Q: The target is a MORN repeat-containing protein from Liquorilactobacillus sucicola, possibly a single domain of it, and the binder is a nanobody. Residues are numbered sequentially along each chain.
Target sequence: MYDGRVVKNKFDGHGRLQLANHDRYVGHFAKGKFSGQGTFRSHEKWQYSGQFKEGAPDGSGVLTTADHHEYHGVFKKGVLLHAD
Starting binder sequence: QVQLVESGGGSVQAGGSLRLSCVASGDTDSIYLMGWFRQAPGKEREGVAALRTEDDTTYYADSVKGRFTVSLDNAKNTVYLQMNSLKPEDTALYYCAAVNRLFVVALEAEFYKYWGQGTQVTVSA

Predicted starting complex, target first:
């Protein structure tokens, strides 16, 4: 389920997306991909809040695990090297 | 399912070198990171080095930067850890590990799903 703008048949601007496995994203889209500020909530109870580029965490953000460990820092292509 | 098998451990004098290998098999196309962890007796397991399989971006613990190099031979599904200028403090059981998702921290063991059995590295003074 997607709720938001569509430009040239792709998700664009601020929107909400729920996947079939109940993962959820709320935030910005560009060219159909997560972009800019957003929050991804997994059905497995972990989440990421922060910057996205090309569908993946990229830039400042916070990854929170299912058991509530928080990792703050700068992500690159979905991966944090060093927690702040 | 992914299977990881380490090899190349052994004993060496301080200042020496060893190269560890880790062969991955099974659903290897799903792997995003391959990494090396180590555990010395009485210590917690710690991240040593990791490599992003898509573009070979590498990540290193500060304690091994400049001495250890992680690399990938994609054709053989094998990740290597070249360990130079070894110190007695590097003595540990070394594990290969892999991650099949994004949204992870490269050197944090809790994000790694697949683990090898380990290979011993012993560095004598």
């Amino acid at each position: 389920m997607y709720d938001g703008r569509v430009v040239k048949n792709k998700f664009d601007g601020h929107g909400r997306l729920q996947l079939a496995n109940h993962d959820r994203y709320v935030g910005h889209f560009a060219k159909g991909k997560f972009s800019g500020q957003g929050t991804f909530r997994s059905h497995e109870k972990w989440q990421y809040s922060g910057q996205f580029k090309e569908g993946a965490p990229d830039g400042s953000g916070v990854l929170t695990t299912a058991d509530h460990h928080e990792y703050h820092g700068v992500f690159k292509k979905g991966v944090l090297l060093h927690a702040d | 399912q992914v299977q990881l098998v380490e090899s190349g451990g052994g004993s060496v004098q301080a200042g020496g070198s060893l190269r560890l290998s880790c062969v991955a098999s099974g659903d290897t196309d799903s792997i995003y990171l391959m990494g090396w962890f180590r555990q010395a007796p009485g210590k917690e397991r710690e991240g040593v080095a990791a490599l992003r399989t898509e573009d070979d971006t590498t990540y290193y613990a500060d304690s091994v930067k400049g001495r250890f190099t992680v690399s990938l031979d994609n054709a053989k599904n094998t990740v290597y850890l070249q360990m130079n200028s070894l110190k007695p403090e590097d003595t540990a059981l070394y594990y290969c590990a892999a991650v099949n998702r994004l949204f992870v921290v490269a050197l944090e063991a809790e994000f790694y799903k697949y683990w090898g059995q380990g290979t011993q590295v012993t560095v004598s003074a």
How does the starting design sit on the target?

A: Each effect discussed here comes from comparing a structure prediction model's scores for the interfaces, so structures and outcomes alike are computed, not measured. In the starting model, the binder's third loop does most of the work. Its Phe103 sits among the target's Phe40, Trp46, Tyr48, Phe52 and Pro57. Val105 rests on target Tyr71 and Leu80, and Phe111 on Leu63, Thr65 and Tyr71. The backbone of binder residues 103, 104 and 106 hydrogen-bonds with the backbone of target Gly78 and Leu80. Glu110 hydrogen-bonds to target His69 and Tyr71, though it lies near the like-charged Asp67. At the edge, the second loop meets target Lys77: Asp55 forms a salt bridge with it, and Arg52 packs against it while hydrogen-bonding to its backbone. This design is the first baseline.

Q: Indicate whether Phe103Leu together with Val105Tyr, both in the third loop, raises, lowers, or preserves binding to the target.

A: Lowers it, by a large predicted margin, so the baseline stays as it is. Phe103 starts out surrounded by target aromatics and Val105 against Tyr71 and Leu80; the model places neither replacement with confidence. Leucine lacks phenylalanine's aromatic ring and tyrosine is much bulkier than valine, so either could plausibly be at fault. The pair doesn't separate them.

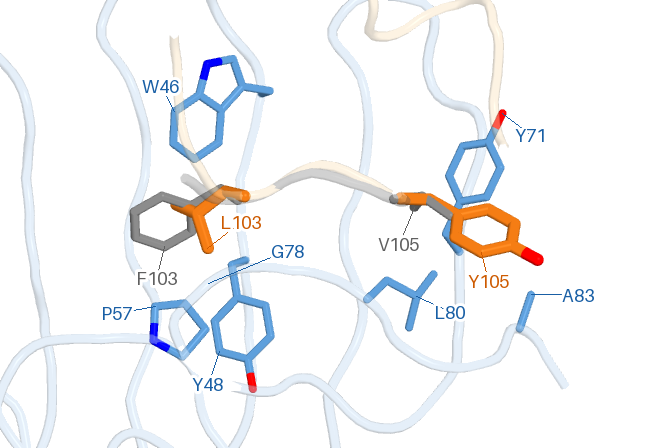
Close-up of Phe103Leu and Val105Tyr, old side chains gray and new ones orange, with target residues including Trp46, Tyr48, Pro57, Tyr71 and Leu80 in blue. In every panel, a dashed line is a polar contact in that particular model; some don't hold up in repeat predictions, and the text doesn't count them.

Q: After Phe111Tyr, near the end of the third loop, does the binder bind the target more or less avidly?

A: Less avidly, it seems, and the predicted drop is large. The baseline is unchanged. Phe111 packs on the target's Leu63, Thr65 and Tyr71, whereas the tyrosine has no reliable modelled position. The two side chains differ only by a hydroxyl, so the likely problem is fitting that extra polar group into a largely apolar spot.

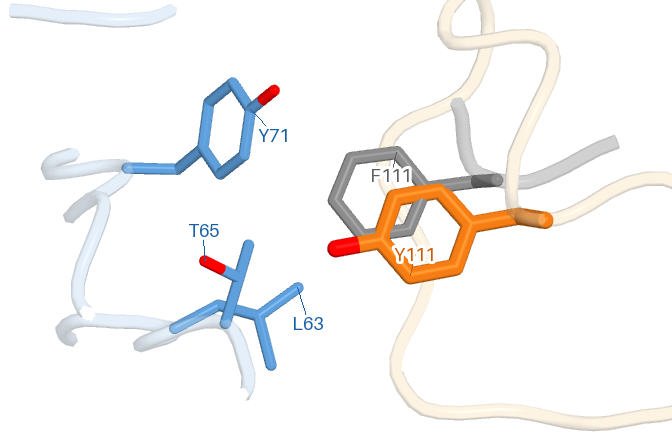
Close-up of Phe111Tyr with target Leu63, Thr65 and Tyr71.

Q: True or false: Val105Leu combined with Glu108Ser would boost the binder's affinity for the target.

A: False; predicted affinity goes down, and by a lot. The baseline holds. Leu105 still touches target Tyr71 and Leu80, as valine does. Ser108 loses the contact Glu108 makes with Tyr71, and nearby Glu110 gives up its hydrogen bond to His69. Those losses may contribute, but the larger side chain at 105 may too, and this variant can't divide the blame.

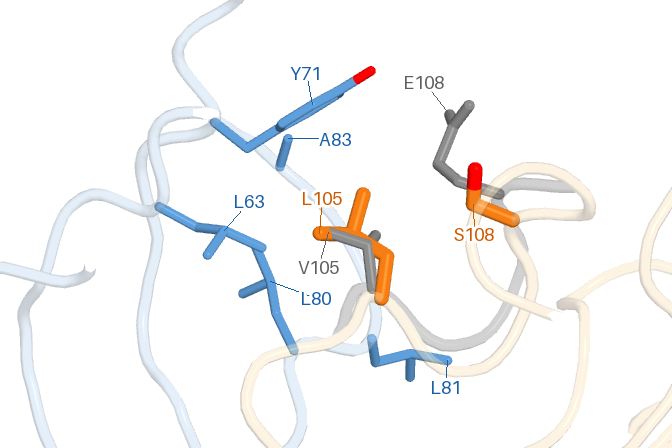
Close-up of Val105Leu and Glu108Ser with target Leu63, Tyr71, Leu80, Leu81 and Ala83.

Q: Assume Asp56Gly, in the second loop, were introduced. Is binding to the target predicted to drop?

A: No, it's predicted to stay about level. With no gain, the substitution isn't carried forward. Asp56 has no steady contact with the target, and neither does the glycine, which fits the flat result.

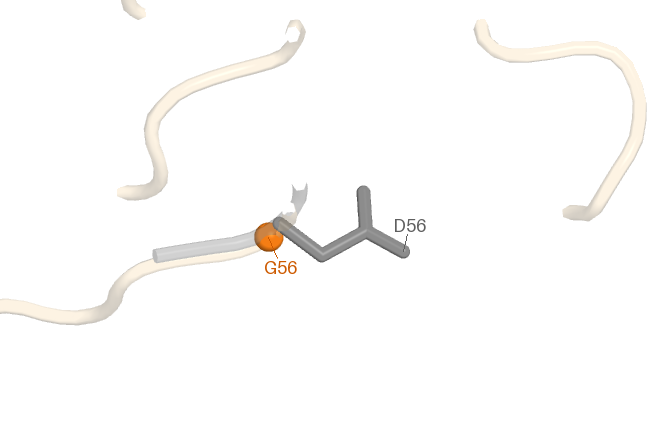
Close-up of Asp56Gly, with no target residue near enough to be drawn.

Q: Indicate whether Thr53Pro plus that same Asp56Gly raises, lowers, or preserves binding to the target.

A: Raises it, according to the prediction, so both substitutions enter the baseline. Neither position touches the target before or after. The visible change is in the first loop, where the binder's Tyr32 now hydrogen-bonds to the backbone of target Lys77 and packs on Val79. Proline is rigid and may steady the second loop, but that is a guess. Asp56Gly alone is neutral, so the gain needs Thr53Pro, whether by itself or with the glycine.

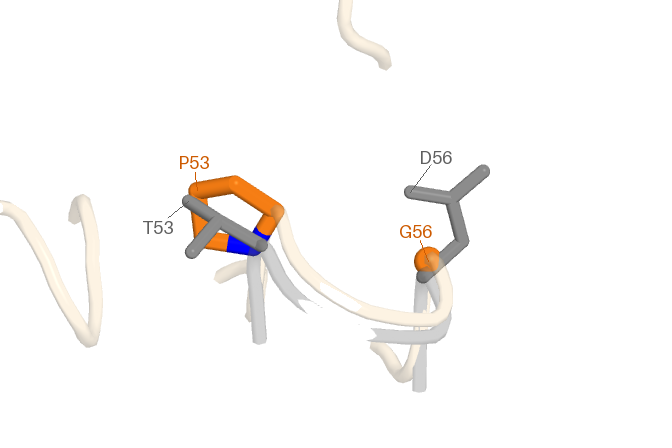
Close-up of Thr53Pro and Asp56Gly, with no target residue near enough to be drawn.

Q: After Phe111Leu, does the binder bind the target more or less avidly?

A: Less avidly, it seems, with a large predicted loss. The baseline keeps Phe111. Leucine still packs on target Leu63 but no longer reaches Thr65 or Tyr71. Leu102 picks up a contact with Ala56, which evidently doesn't compensate. Leucine is apolar too, so the missing aromatic ring is the likelier reason.

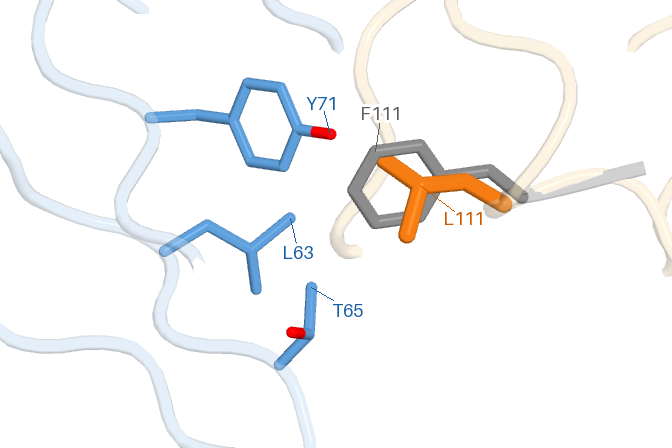
Close-up of Phe111Leu with target Leu63, Thr65 and Tyr71.

Q: True or false: Phe103Asn would boost the binder's affinity for the target.

A: False; predicted affinity goes down sharply, and Phe103 stays. Asparagine keeps the backbone hydrogen bond with target Gly78 and some packing on Trp46 and Pro57, but loses Phe40, Tyr48 and Phe52. Leu102 also comes away from Gly78, while Arg52 gains a hydrogen bond to the backbone of Lys76. A small polar side chain is probably a poor substitute for a ring in such an aromatic pocket.

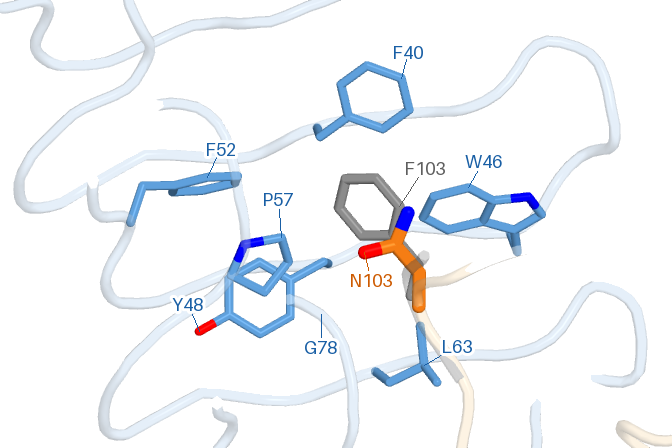
Close-up of Phe103Asn with target Phe40, Trp46, Tyr48, Phe52, Pro57, Leu63 and Gly78.

Q: Assume Arg52Gly, in the second loop, were introduced. Is binding to the target predicted to drop?

A: No, it's predicted to stay about level, and the baseline keeps its arginine. In the current baseline, Arg52 packs on target Lys77 but also brings a like charge close to it. Glycine removes both the packing and the repulsion, which may roughly cancel. A backbone hydrogen bond between Ala106 and target Leu80 also disappears from the model.

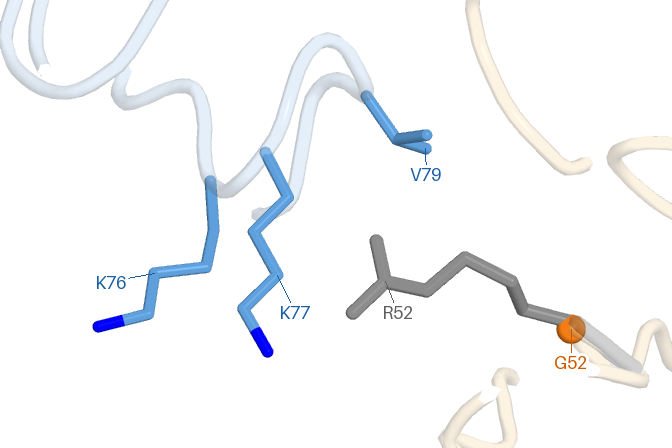
Close-up of Arg52Gly with target Lys76, Lys77 and Val79.

Q: Indicate whether Phe111Lys raises, lowers, or preserves binding to the target.

A: Lowers it, with a large predicted drop; the baseline is unchanged. The model finds no dependable placement for the lysine where Phe111 had packed on target Leu63, Thr65 and Tyr71. A charged, flexible chain is a likely misfit on that mostly apolar surface.

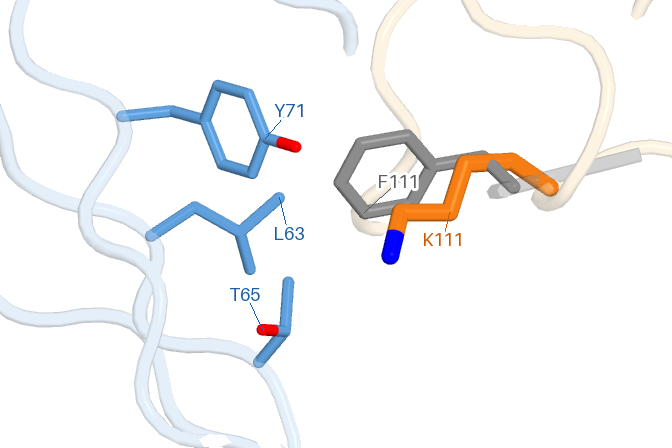
Close-up of Phe111Lys with target Leu63, Thr65 and Tyr71.

Q: After Phe103Val and Glu110Leu, both in the third loop, does the binder bind the target more or less avidly?

A: Less avidly, it seems, and by a wide predicted margin, so neither is kept. Phe103 fills the aromatic pocket, while Glu110 hydrogen-bonds to target His69 and Tyr71 despite its closeness to Asp67. Neither new side chain is placed with confidence. Valine is smaller and has no ring, and leucine cannot hydrogen-bond through its side chain; the combined result doesn't say which matters more.

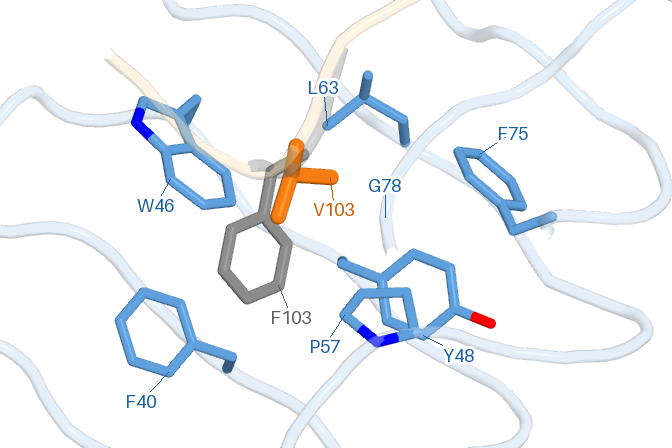
Close-up of Phe103Val with target Phe40, Trp46, Tyr48, Pro57, Leu63, Phe75 and Gly78.

Q: True or false: Val105Ile would boost the binder's affinity for the target.

A: False; predicted affinity falls steeply, and Val105 remains. The contacts alone suggest otherwise: isoleucine keeps target Tyr71 and Leu80 and adds Leu63 and Phe75, while Leu102 gains Ala56. They don't explain the loss. Isoleucine is slightly larger than valine, so a tight fit at this position is one possible reason.

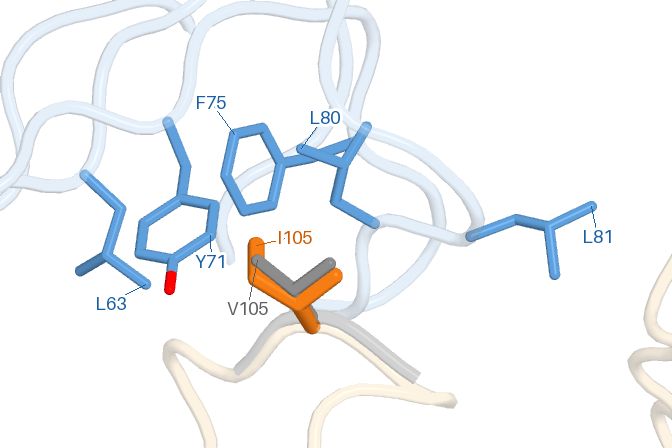
Close-up of Val105Ile with target Leu63, Tyr71, Phe75, Leu80 and Leu81.

Q: Assume Leu102Lys and Phe111Trp were introduced. Is binding to the target predicted to drop?

A: Yes, predicted to drop, and heavily. The baseline stands. Trp111 retains the phenylalanine's contacts with target Leu63, Thr65 and Tyr71. Lys102 makes only marginal contact with Ala56 and Gly78, where Leu102 packs on Gly78. Placing a positive charge near the target's Lys76 and Lys77 may hurt, but the larger ring at 111 isn't cleared, since the two changes come together.

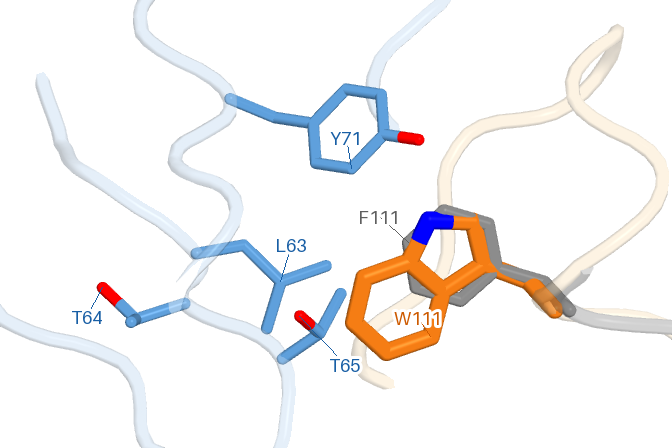
Close-up of Phe111Trp with target Leu63, Thr64, Thr65 and Tyr71.

Q: Indicate whether Arg52Leu raises, lowers, or preserves binding to the target.

A: Raises it, the prediction says, and Leu52 joins Pro53 and Gly56 in the baseline. Leucine still packs on target Lys77 but no longer sets a positive charge beside it. Since Arg52Gly is neutral, losing the repulsion doesn't seem to be enough; keeping an apolar side chain there probably matters as well. Leu33 loses its contact with Val79 along the way.

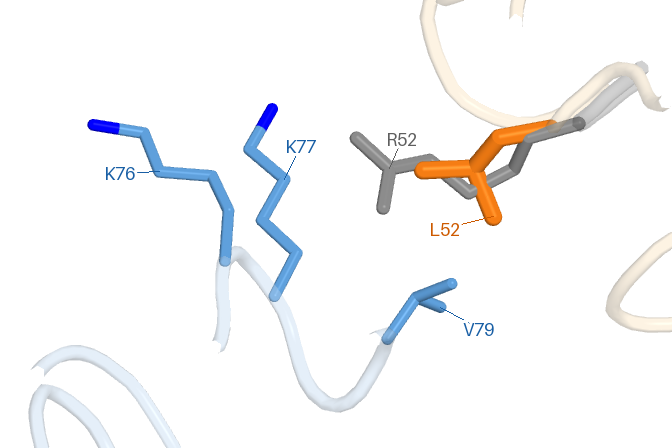
Close-up of Arg52Leu with target Lys76, Lys77 and Val79.

Q: After Tyr32Gly in the first loop and Leu107Gly in the third, does the binder bind the target more or less avidly?

A: Apparently neither; predicted binding looks about unchanged, and the baseline keeps both original residues. The glycines give up Tyr32's hydrogen bond to the backbone of target Lys77 and Leu107's packing on Leu81. Other contacts shift: Leu33 and Leu52 move onto Val79, Glu54 takes up Lys77, and Tyr59 leaves Val79. That rearrangement may offset the losses, which suggests neither side chain is critical here.

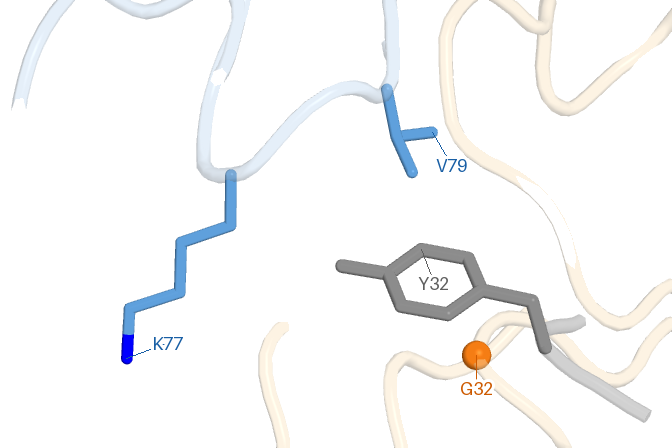
Close-up of Tyr32Gly with target Lys77 and Val79.

Q: True or false: Leu102Met would boost the binder's affinity for the target.

A: True, predicted affinity goes up, and Met102 enters the baseline. Leu102 packs on target Gly78; methionine keeps that and extends to Ala56 and Pro57. Its longer, flexible, apolar side chain likely covers more of this surface.

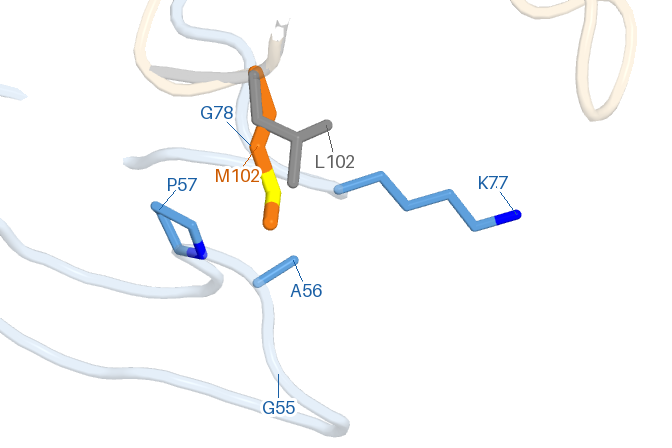
Close-up of Leu102Met with target Gly55, Ala56, Pro57, Lys77 and Gly78.

Q: Assume Tyr59His, at the edge of the second loop, were introduced. Is binding to the target predicted to drop?

A: No, it's predicted to stay about level, so Tyr59 is retained. Histidine gives up packing on target Val79 but stays on Leu81 and adds a hydrogen bond to that residue's backbone. Tyr32 and Leu52 turn to Val79, with Leu52 leaving Lys77, and Ala106 replaces Leu107 on Leu81. The gains and losses plausibly balance.

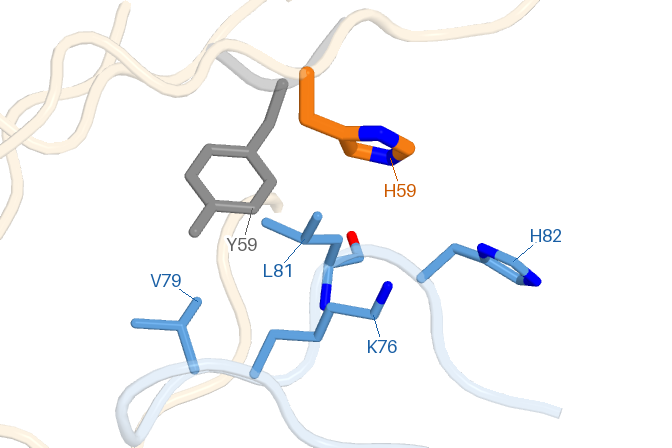
Close-up of Tyr59His with target Lys76, Val79, Leu81 and His82.

Q: Indicate whether Glu110Gln with Phe111Val raises, lowers, or preserves binding to the target.

A: Lowers it, by a plain predicted margin, and the baseline is untouched. Gln110 keeps the hydrogen bond to target Tyr71 and removes the like charge near Asp67. Val111, though, has no steady contact where Phe111 packs on Leu63, Thr65 and Tyr71. The smaller side chain is the more obvious suspect, but the pair leaves that unproven.

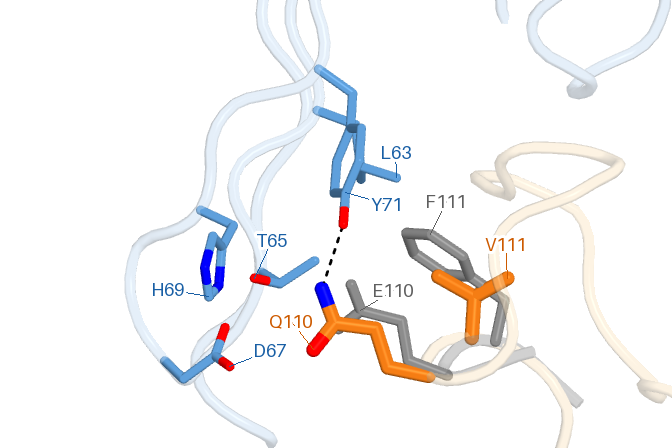
Close-up of Glu110Gln and Phe111Val with target Leu63, Thr65, Asp67, His69 and Tyr71.

Q: After Val105Thr, does the binder bind the target more or less avidly?

A: Less avidly, it seems; the predicted loss is plain, and valine stays. Threonine is close to valine in size and keeps the contacts with target Tyr71 and Leu80, so its polar hydroxyl is the likely drawback in an apolar spot. Elsewhere, Leu33 gains Val79 and Leu107 loses Leu81.

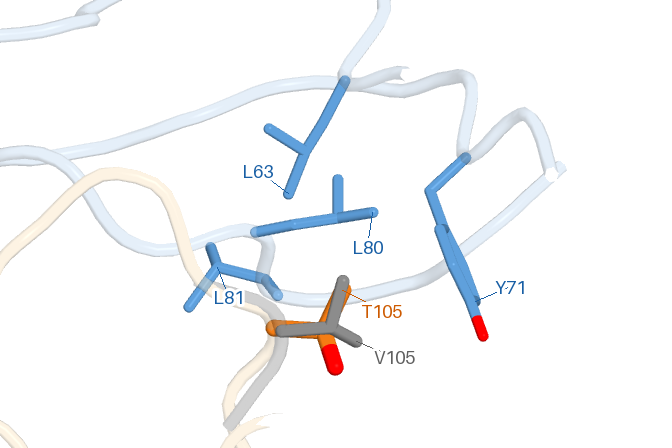
Close-up of Val105Thr with target Leu63, Tyr71, Leu80 and Leu81.

Q: True or false: Val105Phe would boost the binder's affinity for the target.

A: False; predicted affinity goes down plainly, and the baseline is kept. Phenylalanine holds on to target Tyr71 and Leu80 and reaches His82 and Ala83 too. More contact doesn't bring a better result, perhaps because the ring is too bulky for this position.

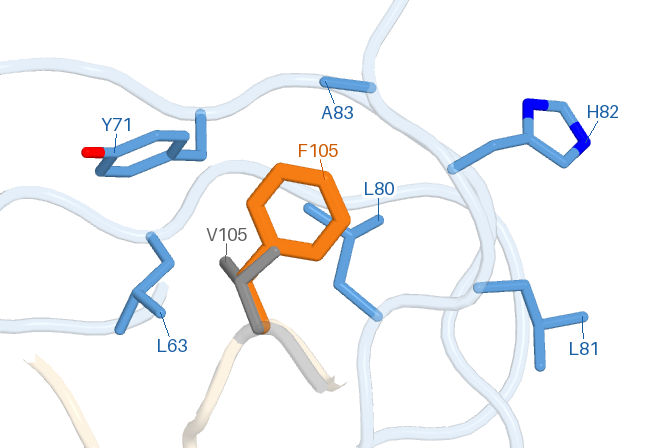
Close-up of Val105Phe with target Leu63, Tyr71, Leu80, Leu81, His82 and Ala83.

Q: Which design comes out best overall, and what does this target want from a binder?

A: The best is the baseline carrying Arg52Leu, Thr53Pro, Asp56Gly and Leu102Met, which is predicted to bind far better than the start.
Final binder sequence: QVQLVESGGGSVQAGGSLRLSCVASGDTDSIYLMGWFRQAPGKEREGVAALLPEDGTTYYADSVKGRFTVSLDNAKNTVYLQMNSLKPEDTALYYCAAVNRMFVVALEAEFYKYWGQGTQVTVSA

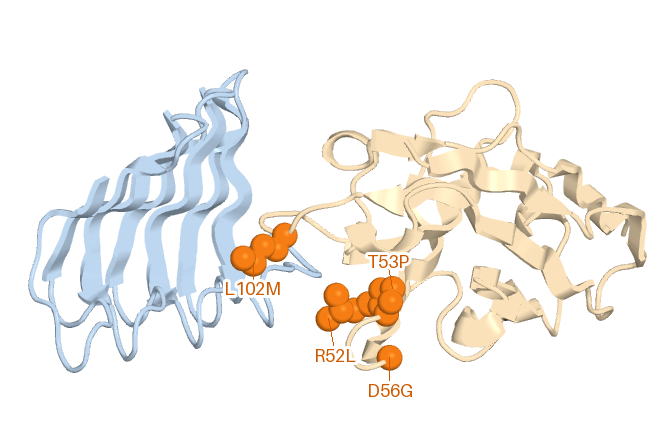
The whole final complex, target pale blue and binder pale orange, with the side chains that differ from the start as orange spheres.

The predictions favor a third loop that presents apolar side chains of the right size. Position 103 wants phenylalanine among the target's aromatics: asparagine fails alone, and leucine and valine fail in pairs. Position 111 also wants phenylalanine: tyrosine, leucine and lysine each fail alone, while tryptophan and valine are tested only with partners. Position 105 wants valine. Isoleucine, threonine and phenylalanine all do worse there, even with contacts kept or added, so touching more of the target is no guarantee of a gain.

Position 102 favors a long apolar chain such as methionine over Ala56, Pro57 and Gly78; lysine looks risky, though it is tried only alongside another change. Near target Lys77, position 52 favors leucine, which packs without adding positive charge, while the acidic Asp55 keeps its salt bridge. Glu110 is best left alone, though its replacements are never tested singly. Proline at 53 with glycine at 56 helps without direct contact, for reasons the model doesn't settle. Positions 32, 59 and 107 appear more tolerant. The main things to avoid are polar or charged groups at 103, 105 and 111, and extra bulk at 105.